Editing a nanobody against a Flavobacteriaceae STAS/SEC14 domain protein

The target is a STAS/SEC14 domain-containing protein from Flavobacteriaceae, or possibly one domain of it.

Target sequence: MSKKVDLEFGSVEFYDSFAVGVINEGVDLKSCENKYLLNTFENEYKNKPFGFISNRIHSYSVDPTVYKETSELKNLVAIAVVMSNPVQRLSVEIEKLFFDKPFEYFMDLEEAKNWIKTRVQ

Starting nanobody, numbered sequentially along the chain: QVQLQESGGGLVQAGGSLRLSCAASGTISSTDFMGWYRQAPGKEREFVATINGGDSTQYADSVKGRFTISRDNAKNTVYLQMNSLKPEDTAVYYCAVFRFLGGNRFYWGQGTQVTVSS

Predicted starting complex, target first:
């Protein structure tokens, strides 16, 4: 069972133990956008452990340094990135360096969901 | 649209030092990272170090404590100070600018050879 929340810059679908985010085409995701996203997570999950899946079906920019802020959210235990193109690996590997918890990338959304579930147990 | 020019490579004895420079021309935004990758013969290009507009730095584990990345924003130039060089650091070092737009947006320099003799 899932709940979907629309934001100005994308959408988030909340499952019991993980959220799936899709950021809109052309967005520049910086600290302000990230803080809003984290607040949305806090409202939904409170103190319950959860994981986040970034489903990259649109082209947008992200400042990887926002992941240091993201790491401060104690009950966010893991991030998975679902890439739409395998050439994204070099850039997603840079993002991984900024997150202090499990962070992995996948080409398939269902594989990412399965991996996230193993992290939140 | 971004052009990169590396300099400072060469031959050095193990334990020695080199300083690489990379001058960028064109538009660099605050979401861009400047950095260094390297490629040894027969291997894939690998990450070395990166720095963003806010001076946040990251390093590959193999170079932490030996290499230091820095930048001069007024000159659009990034530097890599390489100390305590080892033969395994031998590679072509490439300057890069990274843009994250949900795809691979890399701008590469031509590379500069670093050779560390034992």
């Amino acid at each position: 069972m899932s709940k979907k929340v629309d934001l100005e810059f994308g959408s988030v679908e909340f499952y019991d133990s993980f959220a799936v985010g899709v950021i809109n085409e052309g967005v520049d995701l910086k600290s302000c956008e990230n803080k809003y996203l984290l607040n949305t997570f806090e409202n939904e999950y409170k103190n319950k452990p959860f994981g986040f899946i970034s489903n990259r079906i649109h082209s947008y920019s992200v400042d990887p340094t926002v992941y240091k802020e993201t790491s401060e959210l104690k009950n966010l235990v893991a991030i998975a990135v679902v890439m739409s193109n395998p050439v994204q690996r070099l850039s997603v590997e840079i993002e991984k360096l900024f997150f202090d918890k499990p962070f992995e990338y996948f080409m398939d959304l269902e594989e990412a969901k399965n991996w996230i579930k193993t992290r939140v147990q | 649209q971004v052009q990169l020019q590396e300099s400072g490579g060469g031959l050095v004895q193990a334990g020695g030092s080199l300083r690489l420079s990379c001058a960028a021309s064109g538009t660099i935004s605050s979401t861009d990272f400047m950095g260094w990758y390297r490629q040894a013969p027969g291997k894939e290009r690998e990450f070395v170090a990166t720095i963003n507009g806010g001076d946040s730095t990251q390093y590959a584990d193999s170079v932490k404590g030996r290499f230091t990345i820095s930048r001069d924003n007024a000159k659009n130039t990034v530097y890599l100070q390489m100390n305590s060089l080892k033969p395994e650091d031998t590679a072509v070092y490439y300057c890069a600018v990274f843009r994250f737009l949900g795809g691979n947006r890399f701008y590469w320099g031509q590379g500069t050879q670093v050779t560390v003799s034992s």

Every structure here is a computed model, and every binding outcome is a prediction rather than a measurement.

1. Where does N104I stand against the baseline, the best design so far, which for now is the starting nanobody? Result: behind it in predicted binding. The binder's N104, in CDR3, has no steady contact with the target, and with isoleucine there the complex cannot be modeled with confidence. The contacts do not explain the loss.

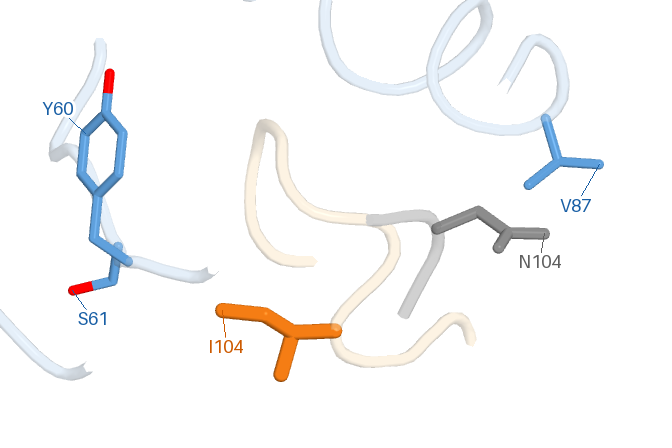
N104I laid onto the earlier pose near target Y60, S61 and V87, with the old side chain gray, the new one orange and target residues blue. Each close-up shows one of several predicted models, with close polar atoms joined by dashes; the text follows the consensus of the predictions, so the two can differ.

2. What does F33I do to target engagement? Result: probably weakens it. In CDR1, the binder's F33 rests against target P64 and F98, while the variant has no reliable pose. Isoleucine is still hydrophobic, so the missing ingredient may be the broad, flat ring, which suits both proline and another aromatic.

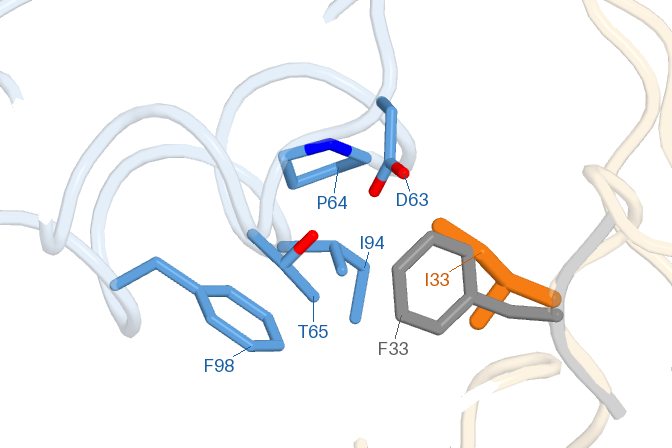
F33I laid onto the earlier pose, with target D63, P64, T65, I94 and F98.

3. Does F33S+L101M bind less well than the baseline? Result: yes, less well, by prediction. Serine removes the ring that meets target P64 and F98, and methionine replaces a CDR3 leucine lying against target Y60 and S61. The variant's placement is uncertain. Losing the ring is a plausible cause given step 2, but the two edits cannot be separated.

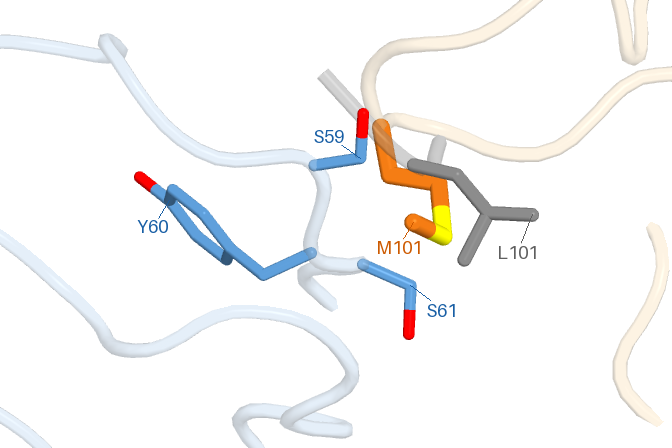
L101M beside target S59, Y60 and S61.

4. How does F33M+N104F compare with the baseline? Result: it falls behind in predicted binding. Methionine offers a flexible chain where the binder's F33 had a rigid ring, and phenylalanine adds bulk at a position with no steady contact. No trustworthy pose emerges. Both positions have already reacted badly to single edits, so either could be responsible.

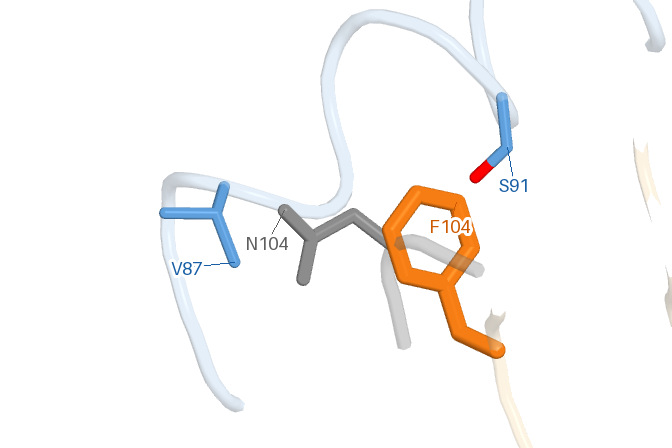
N104F laid onto the earlier pose, near target V87 and S91.

5. What follows for engagement from F100L+F106S? Result: it is probably weaker. In the baseline's CDR3, F100 touches target V62, P64, I94 and E95, and F106 lies against target L90 and S91. The variant gives no dependable pose. Removing both rings likely strips away too much nonpolar surface, though each one's share is unknown.

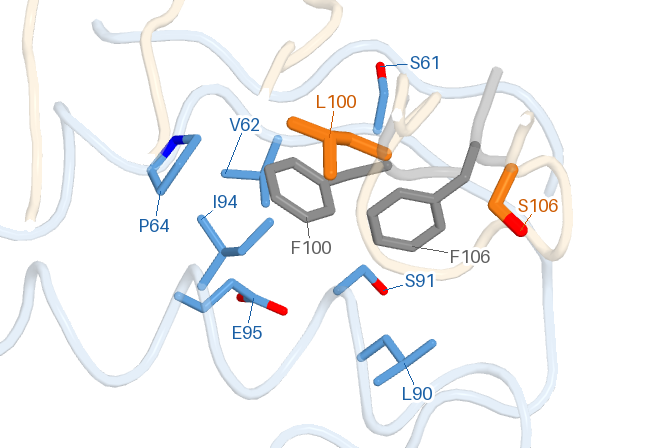
F100L+F106S among target S61, V62, P64, L90, S91, I94 and E95.

6. Is F100I+G103N a poorer binder than the baseline? Result: yes, it is predicted to be. Isoleucine replaces the binder's well-packed F100 ring, and asparagine replaces a CDR3 glycine that only grazes target Q88 and S91. The model cannot place this variant confidently. Lost packing or a less flexible loop could each account for that.

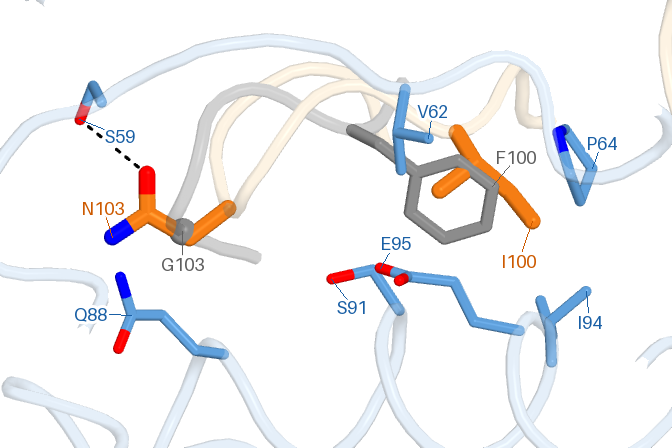
F100I+G103N with target S59, V62, P64, Q88, S91, I94 and E95.

7. Where does L101G stand relative to the baseline? Result: far ahead in predicted binding, and it becomes the new baseline. The binder's leucine leans on target Y60 and S61, whereas glycine makes a backbone hydrogen bond to target R56. With no side chain and more freedom to bend, glycine may let CDR3 bring its backbone closer to the target. An existing contact is not always worth keeping.

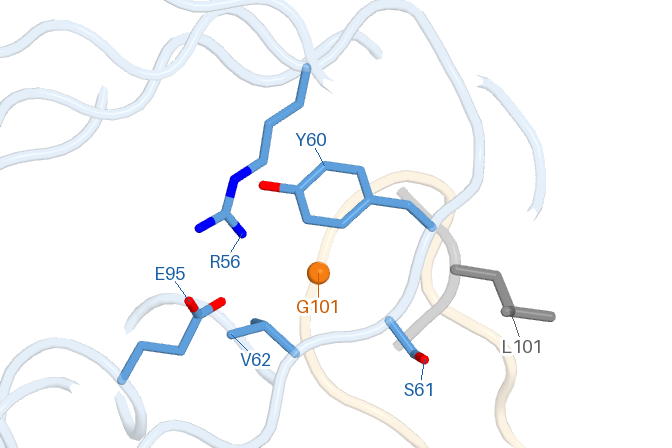
L101G, with the old binder laid onto the new pose, near target R56, Y60, S61, V62 and E95.

8. What effect does T50K have on engagement? Result: probably a large loss. The binder's T50, in CDR2, only brushes target I94, and the lysine variant has no reliable pose. A long, charged side chain is likely hard to accommodate beside this hydrophobic part of the target, even at a position that makes little contact.

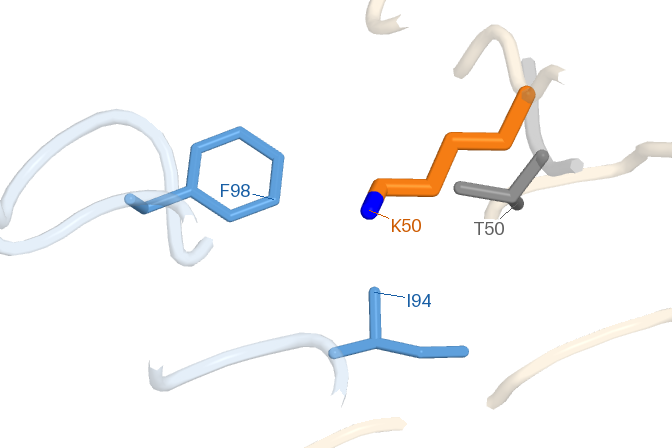
T50K near target I94 and F98.

9. Does the binder edit F98K bind less well than the baseline? Result: yes, far less well in the prediction. The binder's own F98, in CDR3, sits against target I94, and with lysine the pose becomes uncertain. The edit both removes a ring and brings a charge toward a nonpolar helix surface, and either could be costly.

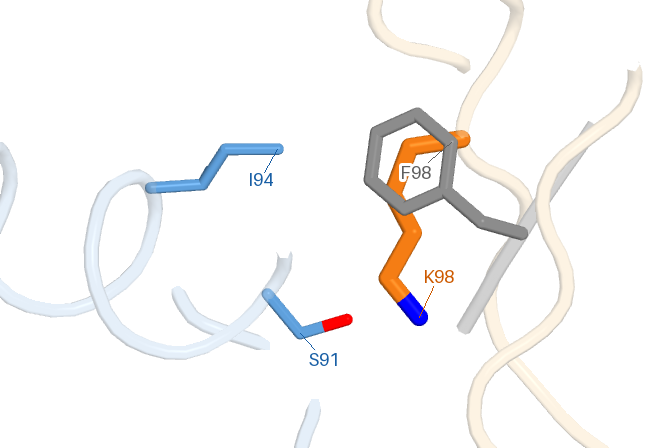
Binder edit F98K beside target S91 and I94.

10. How does Y59F fare against the baseline? Result: about level in predicted binding, so the baseline stays. Tyrosine and phenylalanine at this CDR2 position both make only glancing contact with target L97. The hydroxyl appears to matter little to the interface.

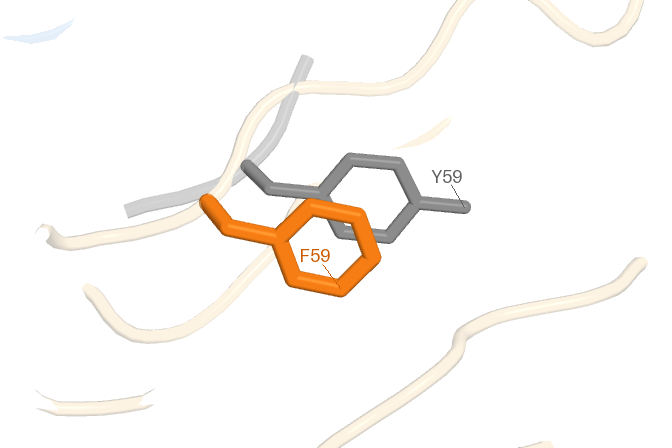
Y59F, with no target residue close enough to be drawn.

11. What does F100W mean for engagement? Result: it is probably stronger, and the edit joins L101G in the baseline. The binder's F100 has a backbone hydrogen bond with target V62 and touches target V62, P64, S91, I94 and E95. With tryptophan the pose shifts, and the larger ring lies across target K30, V62, D63 and P64. Binder G102 and N104 gain hydrogen bonds to target D28 and S61 respectively, and binder F106 reaches target I94. In exchange, binder Y37 loses its hydrogen bond to target L90, and binder F47 and R99 leave target I94 and S61. The benefit may come from this whole rearrangement as much as from the ring.

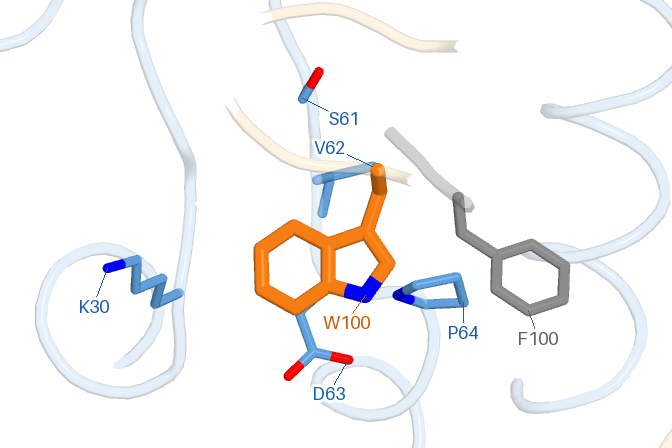
F100W, with the old binder laid onto the new pose, beside target K30, S61, V62, D63 and P64.

12. Does N52F+Q58Y bind less well than the baseline? Result: no, it is predicted to bind better, and both CDR2 edits are carried forward. Binder position 52 goes from skimming target T65 to packing against it. Position 58 keeps its partners, target L97 and F98, but now offers them an aromatic face, which should suit them better than a polar amide. Framework R45 of the binder also gains a backbone hydrogen bond to target R89. Neither edit can take the credit alone.

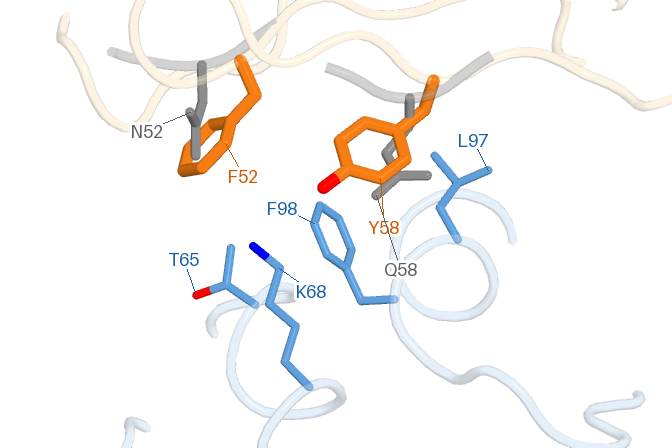
N52F+Q58Y with target T65, K68, L97 and F98.

13. Where does F33V+G102R stand against the baseline? Result: behind it in predicted binding. The binder's F33 now packs against target P64, I94 and F98, all of which valine barely reaches. Arginine keeps the backbone hydrogen bond that G102 makes to target D28. Binder T50 and F52 pick up target L97 and F98, while binder Y37 loses target L90. The missing ring is the likelier problem, in line with step 2, though arginine may contribute.

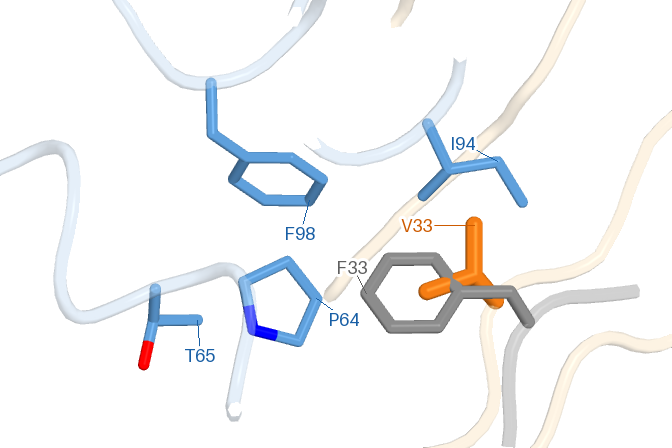
F33V beside target P64, T65, I94 and F98.

14. How does Y58L+N104G change engagement? Result: it is probably much weaker. Leucine still meets target L97 and F98, though with less surface than tyrosine. The binder's N104 hydrogen bonds to target S61 and S91, and glycine retains only a backbone bond to S61. Binder G101 also loses its own bond to target S61, and binder F52 moves from target T65 to F98. New contacts with target R89 and D28 apparently fail to compensate, and both edits may share in the loss.

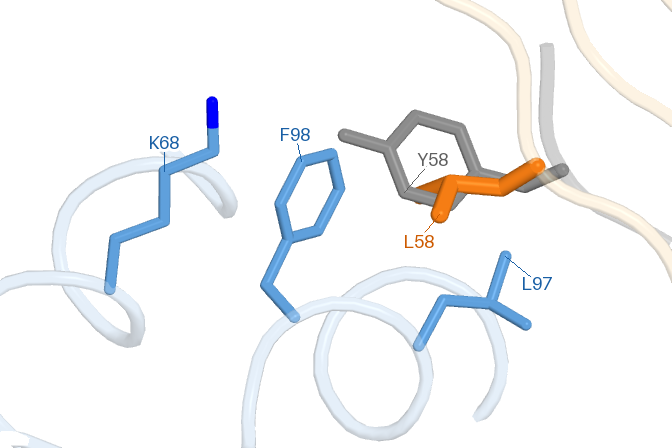
Y58L near target K68, L97 and F98.

15. Is the binder edit F98V less favorable than the baseline? Result: yes, predicted binding is far weaker. The binder's F98 spans target S91 and I94, while valine reaches only I94, and binder F106 loses its contact with that residue too. Valine is uncharged, so together with step 9 this suggests that the ring itself matters, perhaps also as a support for its neighbor.

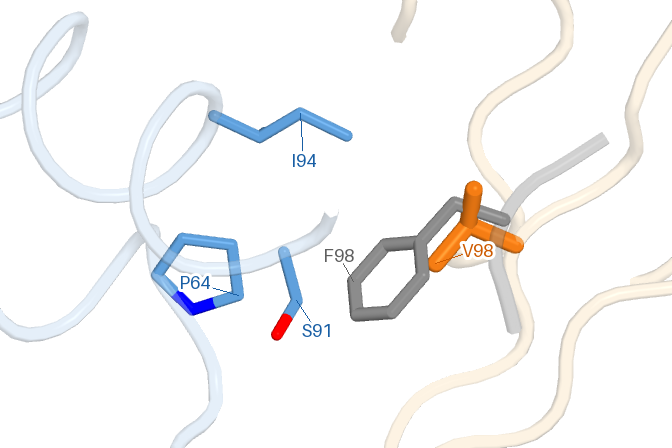
Binder edit F98V with target P64, S91 and I94.

16. Where does W100F+G103Y land relative to the baseline? Result: far behind in predicted binding. The pose shifts, and binder position 100 leaves target K30 and D63 for target I94, E95 and F98, keeping P64 and regaining the backbone bond with V62. Tyrosine settles against target N85 and Q88, where glycine only grazed target D28 and S61. Despite other new contacts, binder F33, R45 and F47 lose their links to target I94, R89 and L97 respectively. The smaller ring, the added bulk or both may undo the favored arrangement.

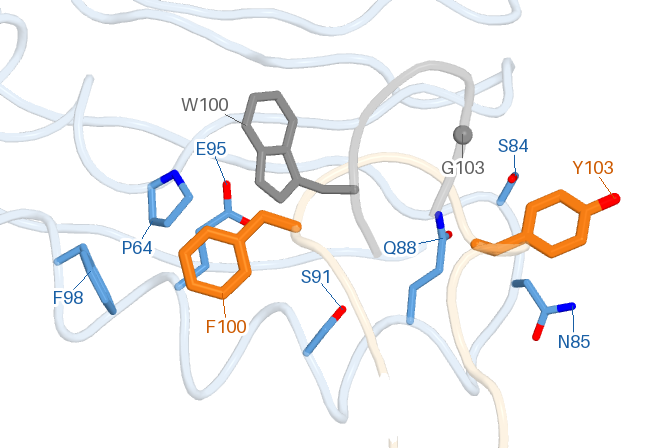
W100F+G103Y, with the old binder laid onto the new pose, among target P64, S84, N85, Q88, S91, E95 and F98.

17. What does W100F+R105K do to engagement? Result: probably weakens it. Phenylalanine keeps target K30, V62 and D63 but misses P64, and neither residue at binder position 105 makes steady contact. Binder G103 and N104 gain backbone bonds to target S61, while G101 loses its bond there and N104 loses its bond to target S91. The smaller ring is the more likely cause, consistent with step 11, although it is not tested alone here.

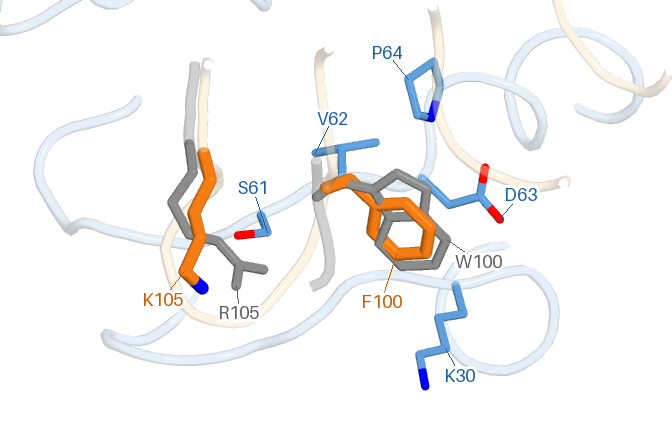
W100F+R105K with target K30, S61, V62, D63 and P64.

18. Does N104S bind less well than the baseline? Result: yes, less well, as modeled. The binder's asparagine bridges target S61 and S91 with hydrogen bonds, whereas serine only skims target S61 and V62. Serine is polar too, but seems too short to make that bridge.

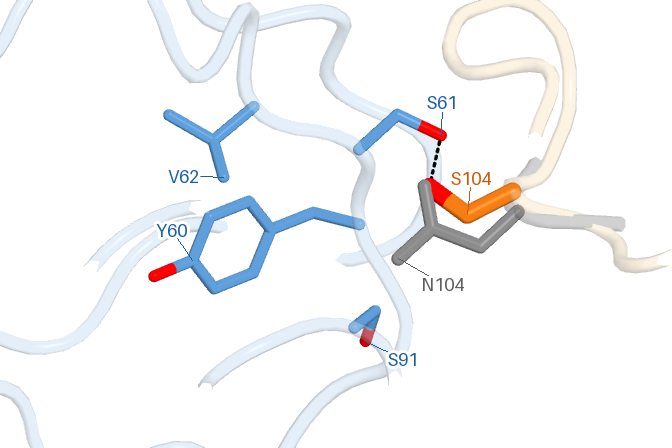
N104S near target Y60, S61, V62 and S91.

The best design overall comes from step 12 and carries N52F+Q58Y+F100W+L101G. It is predicted to bind far better than the starting nanobody, and its interface is modeled with confidence.

Final sequence: QVQLQESGGGLVQAGGSLRLSCAASGTISSTDFMGWYRQAPGKEREFVATIFGGDSTYYADSVKGRFTISRDNAKNTVYLQMNSLKPEDTAVYYCAVFRWGGGNRFYWGQGTQVTVSS

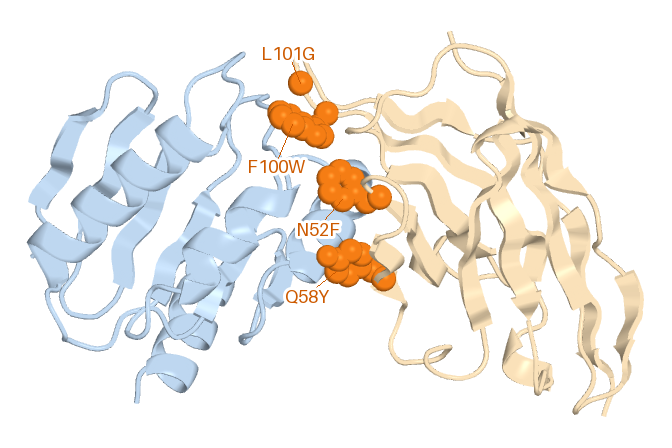
The whole final complex, with the target pale blue, the binder pale orange and the side chains that differ from the start as orange spheres.

So what does this target want? The predictions favor aromatic cover for its helical surface at P64, L90, I94, L97 and F98. The binder's F33 and F98 are the clearest cases, since even hydrophobic replacements do worse. Binder F106 and framework Y37, F47 and W108 complete that cover, though none is tested alone. In CDR2, the pair F52 and Y58 is favored against target T65, L97 and F98, and binder E44 and R45 add polar links to target R89.

Along the target's loops, the predictions favor a large ring followed by a flexible, hydrogen-bonding stretch of CDR3. That means tryptophan at binder position 100, over target K30 and V62 to P64, then glycine at 101, whose backbone bonds to target S61 while that of G102 bonds to target D28. Asparagine at 104 links target S61 and S91.

The models argue against shrinking the interface rings, placing lysine near target I94 at binder position 50 or 98, and swapping binder N104 for something shorter or hydrophobic. Larger residues at binder G102 and G103 also warrant caution, though they appear only alongside other edits.